# Side-chain replacements in a minibinder against a thermonuclease family protein

The target was a thermonuclease family protein from Ferruginibacter, possibly a single domain of it.

Target sequence: MKTLLFLLFTTALIAGCNSAEAQSPPHGKVIHIIDGDTYDILLDNHTTKRIRMEGIDAPERGMPFYKLSKNYLSRLCFGAAVSIETTGKDRYGRTLAKTWLATGKEAGLLMVEAGYAWHFKKYSTDIQLANAALKARKNKLGLWAEKSAMAPWAWRKNKININRAKMKLNKFHAA

Starting binder sequence: SRLERLERAGLEFLSASMDYTEAFSDAQKGIEEDGPPSDNDREFYDESARNLAAAKRRLIKALAQ

The two are predicted to dock like this:
């Protein structure tokens, strides 16, 4: 009953907004948050996809602020309908996309504005993300409240070096 | 509404189940490859197990309403 009424209300809103656009970006429901820049979406075509949000980098499991960053993204969009604007794949084969909330705001930009993700300058020249990152840092928001915040890419480089040394040691003992 | 609360509890359980499955796989790979899981993998496994149990309880409660 309520689901049917919601669909009728949504259809009326879509019809009212149908004025100029021939098609919309893919829609789906956010069903799982991995961390502050990665989530799973159940698309309207009934497929699931793991989305890496373009242009940002969030703390990974084991880093300071991982849970806060993950929880902030969850508050923005877990269980909500979003639109994705796919922009490609990263070097690991993950789908890169911008994520658009029902409010019209981009989730990745909101994450950077709140100080729970970095602008990933190596892979992005987005001026809105750059300005948001500068403002969040100036105002000591989220991650920037810590004097010694380590960027996720720096932390991954350190972790890779430790794992490489461990793998060499393990191969020595296993041989 | 009742239906909305049930749907939310189901999504939370699904999400917790996906976390738990990943945590179990990470811990198992560490054991198989060469020794005990890292402290990070153990913490993730323990936390995801607690979160899954909590999500299960919430889903059961929502089904009972």

All structures and binding effects were computed rather than measured, and may be mistaken.

## 1. Asp26 to Leu, Phe44 to Lys

Binder Asp26, in helix 1, formed a salt bridge with the target's loop residue Arg61, against which Phe44 of helix 2 also rested. On a first look, the replacements seemed to hurt predicted binding severely. No reliable complex emerged. Removing an acid and adding a positive charge beside arginine were both plausible causes.

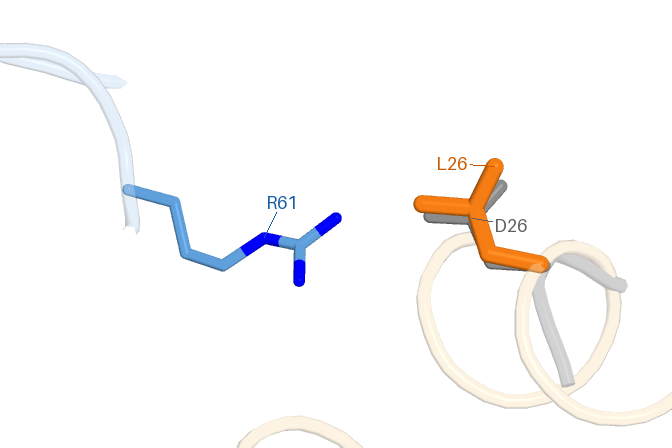
Asp26 to Leu near target Arg61, overlaid on the parent's pose, with the old side chain gray, the new one orange and target residues blue. In every panel, a dashed line is a polar contact in that particular model; the description keeps to bonds found in a majority of the models.

## 2. Glu4 to Lys, Glu7 to Trp, Ser15 to Tyr

In binder helix 1, Glu4 had no steady partner, Glu7 paired with target Lys29, and Ser15 lay against target His32 and Phe78. Computed binding showed a large loss relative to the parent sequence. The variant could not be placed confidently; tyrosine may have overfilled the space serine had occupied.

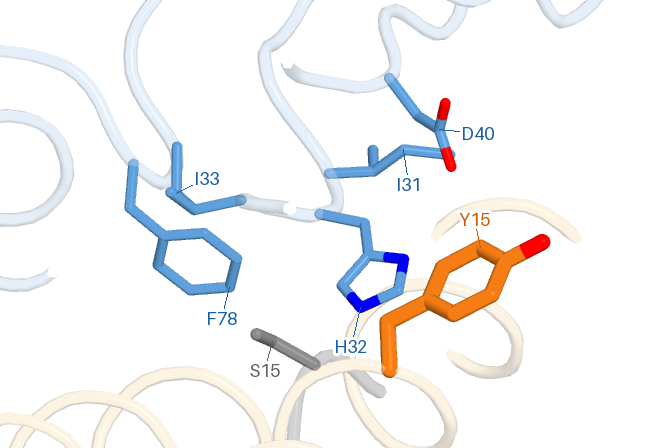
Ser15 to Tyr with target Ile31, His32 and Phe78.

## 3. Leu11 to Gln, Phe44 to Leu

Binder Leu11 nestled against target Ile31, Phe78 and Gly79, while Phe44 met target Arg61. Calculations indicated that the replacements strongly disfavored complex formation. The binding geometry became uncertain, perhaps because polar glutamine suited the hydrophobic patch poorly.

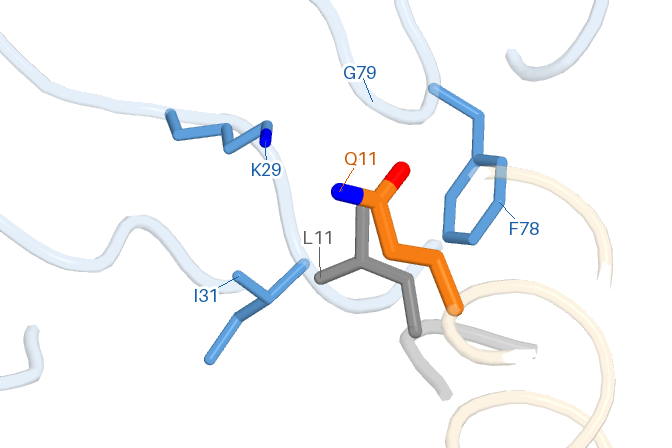
Leu11 to Gln with target Ile31, Phe78 and Gly79.

## 4. Met18 to Tyr, Glu22 to Tyr, Asp34 to Ser

Binder Met18 contacted His32 and Asp40 on the target's strands, Glu22 grazed target Ile34 and Arg50, and Asp34 had no steady partner. Were the binder to adopt these replacements, the expected result would be a large loss of binding.

Tyr18 kept target His32 but lost Asp40. Tyr22 only brushed target Arg50 and Arg61, and Ser34 the target's C-terminal region, although binder Asp26 added packing with Arg61. Rigid rings probably fitted less well than the flexible chains they replaced.

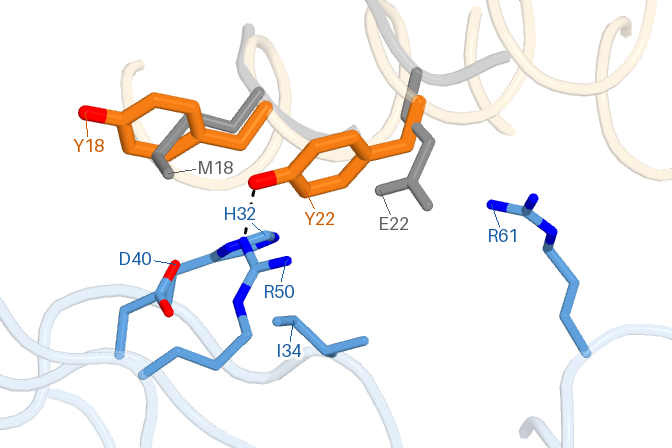
Glu22 to Tyr and Met18 to Tyr with target His32, Asp40, Arg50 and Arg61.

## 5. Glu12 to Arg, Ser15 to Arg

Binder Glu12 skimmed target Phe78, and Ser15 sat against Phe78 and His32. Relative to the parent sequence, predicted binding deteriorated sharply. No dependable pose was found. Arginine may have been too large for position 15, and positive charge may have been unwelcome on this basic surface.

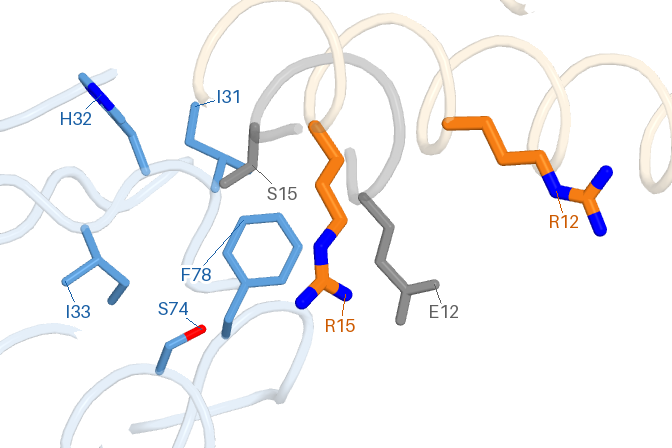
Ser15 to Arg and Glu12 to Arg with target Ile31, His32 and Phe78.

## 6. Leu11 to Phe, Met18 to Asp, Glu22 to Gly, Asp34 to Asn

Binder Leu11 and Met18 covered the target surface around Ile31 and His32; Glu22 made glancing contact and Asp34 none that persisted. At first pass, the set appeared very damaging to modelled binding. The complex was poorly defined. Asp18 could have repelled target Asp40, and glycine could have loosened helix 1.

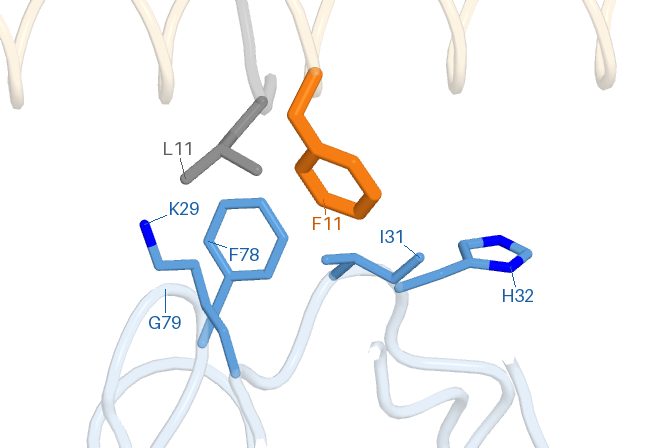
Leu11 to Phe, overlaid on the parent's pose, with target Ile31, Phe78 and Gly79.

## 7. Leu11 to Arg, Met18 to His

Binder Leu11 had covered target Ile31 and Phe78, and Met18 had met target His32 and Asp40. When binding was computed, this variant fell far below the parent sequence. Its placement was unreliable, plausibly because two nonpolar contact residues had become polar.

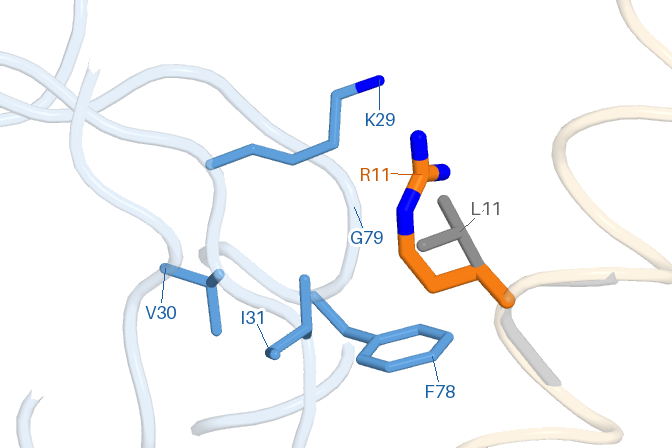
Leu11 to Arg, overlaid on the parent's pose, with target Lys29, Ile31 and Phe78.

## 8. Arg8 to Gln, Ser15 to Trp

Binder Arg8 lay along target Phe78 and hydrogen-bonded to its backbone; Ser15 adjoined the same residue. The calculations indicated that these replacements heavily disfavored association. No convincing complex formed. Every larger residue at position 15 had accompanied a large predicted loss, suggesting crowding, though none was tested alone.

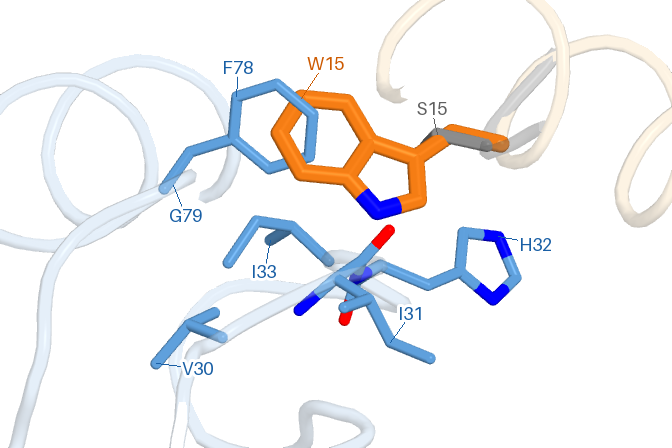
Ser15 to Trp, overlaid on the parent's pose, with target Ile31, His32 and Phe78.

## 9. Leu3 to Gln, Glu7 to Met, Glu22 to Lys

Binder Leu3 had no steady partner, Glu7 bridged to target Lys29, and Glu22 lightly touched target Ile34 and Arg50. With these replacements, a large loss of binding would be expected. The pose was indeterminate. Methionine could not keep the salt bridge, and Lys22 may have repelled Arg50.

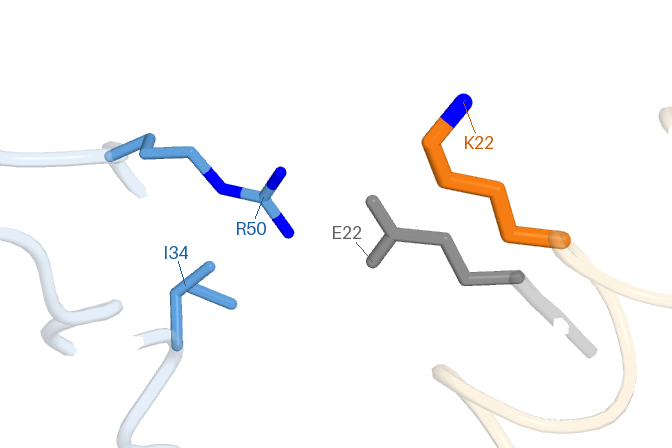
Glu22 to Lys, overlaid on the parent's pose, with target Ile34 and Arg50.

## 10. Ser1 to Ala, Leu14 to Phe, Phe44 to Ile

Binder Ser1 made no lasting contact, Leu14 leaned on target Ile31, and Phe44 on target Arg61. Predicted binding deteriorated against the parent sequence.

Phe14 and Ile44 kept those partners, while Arg61 exchanged its salt bridge with binder Asp41 for one with Glu22. The contacts offered no clear explanation.

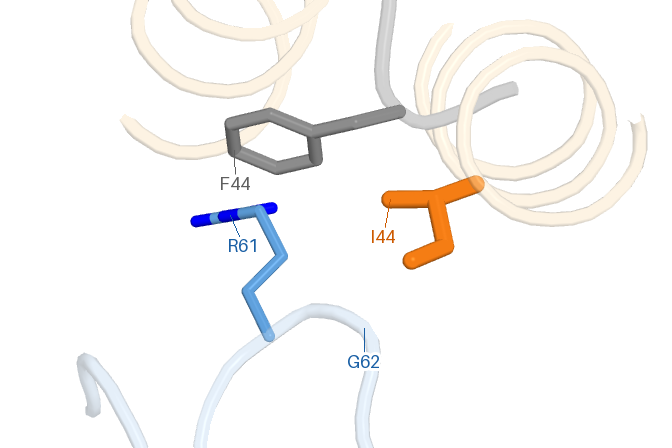
Phe44 to Ile with target Arg61 and Gly62.

## 11. Glu22 to Asp, Asn40 to Val

Binder Glu22 grazed target Ile34 and Arg50, and Asn40, in helix 2, grazed target Arg61 and Gly62. On inspection, the pair seemed to help predicted binding.

Asp22 formed a salt bridge with Arg50, Val40 settled against Arg61 and Gly62, and binder Met18 gained target Ile31. The shorter acid probably positioned its charge better, while valine offered the loop a compact nonpolar surface. Their contributions could not be separated. This variant became the parent sequence.

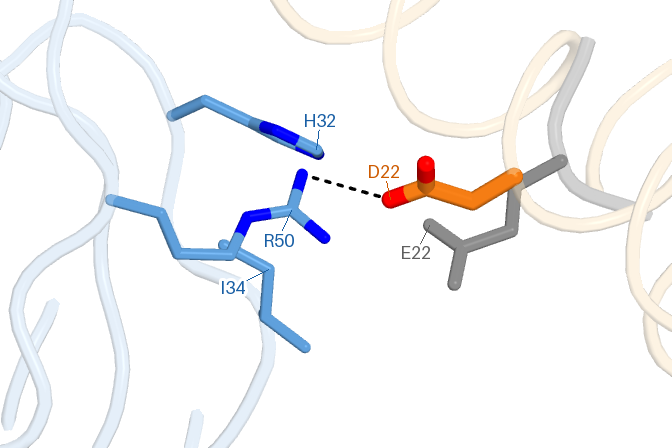
Glu22 to Asp with target His32, Ile34 and Arg50.

## 12. Ala27 to Val, Ala49 to Lys, Leu59 to Phe, Ile60 to Glu

Binder Ala27 lay in helix 1 and the others in helix 2, none in steady contact with the target. Computed binding showed a gain over the parent sequence.

The new residues also lacked steady partners, so contacts did not explain the gain; an effect on the binder's fold was possible. All four were carried forward.

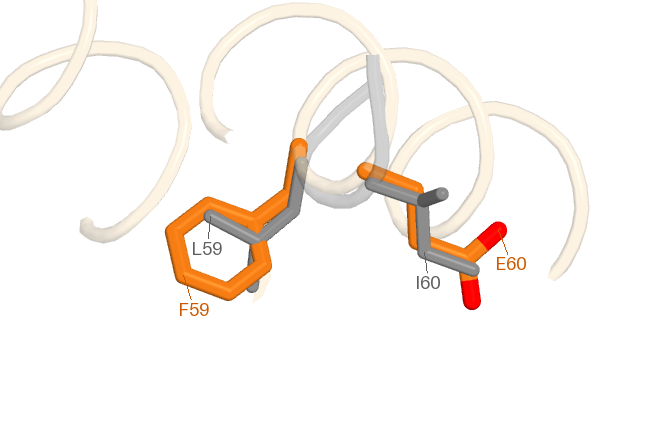
Leu59 to Phe and Ile60 to Glu, with no target residue near enough to draw.

## 13. Met18 to Gln, Asp26 to Glu, Val40 to Leu, Phe44 to Tyr

Binder Met18 spanned target Ile31, His32 and Asp40, while Asp26, Val40 and Phe44 gathered around target Arg61. Calculations indicated that this combination strongly disfavored complex formation.

The binder shifted. Gln18 retained only His32, now with a hydrogen bond, and Glu26 merely brushed Arg61, although Leu40 and Tyr44 kept their contacts. Binder Leu14 lost target Ile31, and Asp22 its bridge to target Arg50. The new hydrogen bond apparently could not offset these losses.

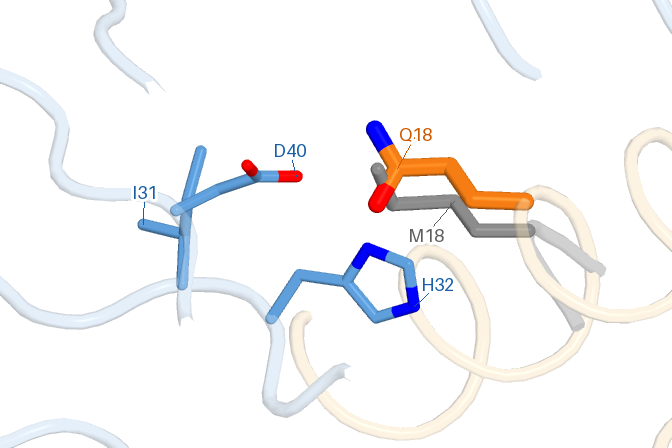
Met18 to Gln with target Ile31, His32 and Asp40.

## 14. Leu14 to Phe, Thr21 to Leu

Binder Leu14 rested on target Ile31; Thr21 had no steady partner. Were both replaced, the predicted result would be weaker binding.

Phe14 kept Ile31 and Leu21 gained no partner, but binder Met18 lost target Ile31 and Asp40. The ring, one helical turn from the methionine, may have disturbed its fit.

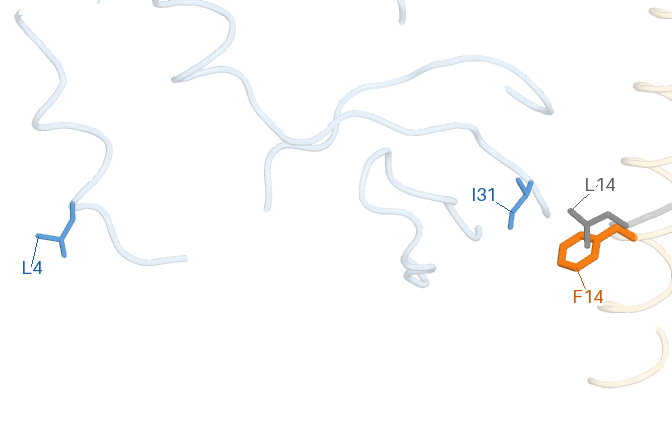
Leu14 to Phe with target Leu4 and Ile31.

## 15. Leu14 to Val, Asp26 to Glu, Phe44 to Trp

Binder Leu14 contacted target Ile31, while Asp26 and Phe44 engaged target Arg61. Relative to the parent sequence, predicted binding remained about the same.

In a shifted pose, Val14 only skimmed Ile31, Glu26 lost its partner, and Trp44 stayed against Arg61. Binder Ser15 and Asp22 took over hydrogen bonding to target His32 from Asp19, and salt bridges from Asp19 and Asp41 to target Lys70 and Arg61 disappeared. Gains and losses presumably balanced, and the parent sequence was retained.

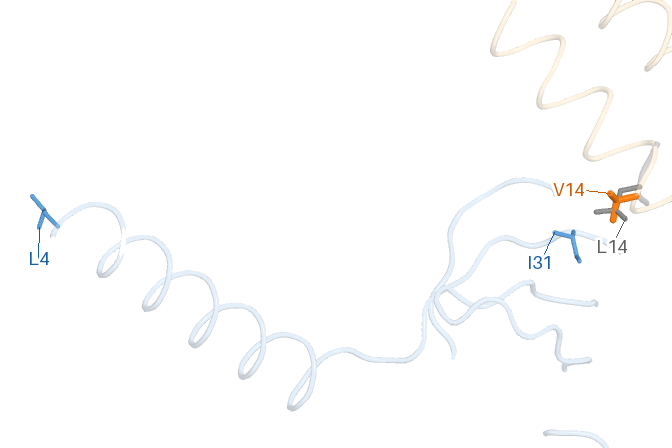
Leu14 to Val with target Leu4 and Ile31.

## 16. Phe24 to Gln, Pro36 to Glu, Gln65 to Glu

Binder Phe24 lay in helix 1, Pro36 in the connecting loop and Gln65 at the C-terminus, all without steady target contacts. A first look suggested that the replacements helped modelled binding.

None gained a steady partner, but binder Asp19 added a backbone hydrogen bond with target His32. Extra negative charge may have complemented the basic target, though the cause remained uncertain. All three entered the parent sequence.

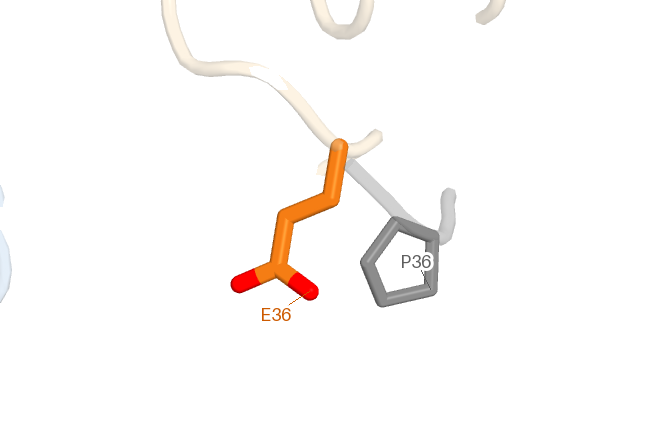
Pro36 to Glu, with no target residue near enough to draw.

## 17. Asp41 to Tyr, Phe44 to His

Binder Asp41 by now only grazed target Arg61, against which Phe44 still lay. Computed binding showed a loss relative to the parent sequence.

Tyr41 had no steady partner, while His44 both contacted and hydrogen-bonded to Arg61. Binder Asp26 lost its Arg61 salt bridge, and Ser15 and Asp22 displaced Asp19 in hydrogen bonding to target His32. Asp22 also approached target Asp40, and that repulsion may have contributed.

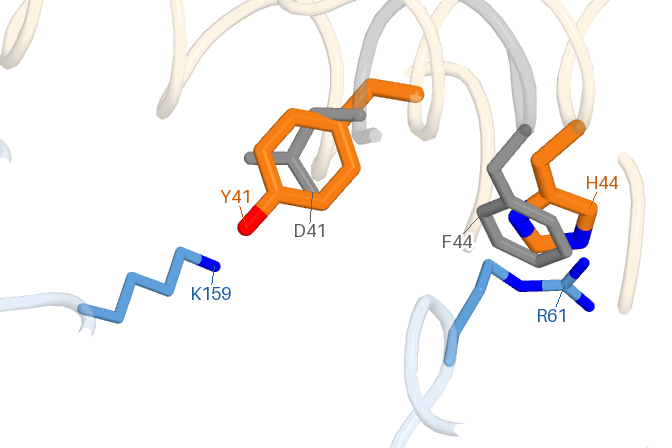
Phe44 to His and Asp41 to Tyr with target Arg61 and Lys159.

## The final design and the target's preferences

The best design was variant 16, which also carried the replacements of variants 11 and 12. It was predicted to bind far better than the starting binder, through a confidently modelled interface.

Final binder sequence: SRLERLERAGLEFLSASMDYTDAQSDVQKGIEEDGEPSDVDREFYDESKRNLAAAKRRFEKALAE

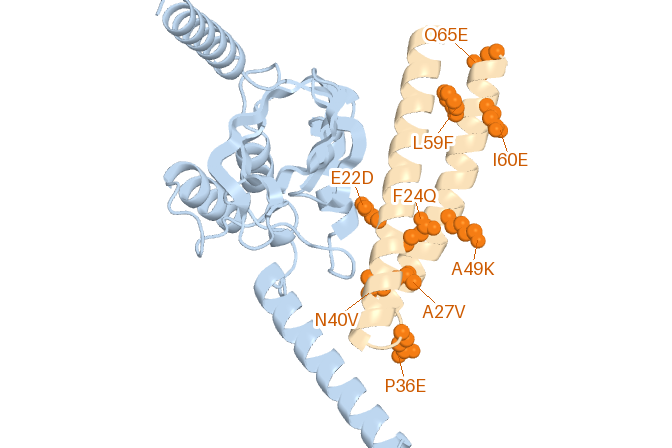
The final complex, with the target pale blue, the binder pale orange and side chains differing from the start as orange spheres.

The predictions favored a helix 1 that laid nonpolar Leu11, Leu14 and Met18 across target Ile31, with small Ser15 against target His32 and Phe78, and Arg8 alongside Phe78. Binder Asp19 hydrogen-bonded to His32. The acids Asp22, Asp26 and Glu47 paired with target Arg50, Arg61 and Lys67, respectively, while Val40 and Phe44 gave Arg61 a nonpolar surface to rest on.

The predictions disfavored variants with bulky residues at binder position 15, polar or aromatic residues at 11 and 18, phenylalanine at 14, or positive charges facing the target's arginines. Because replacements always came in groups, these preferences remained inferences about each position.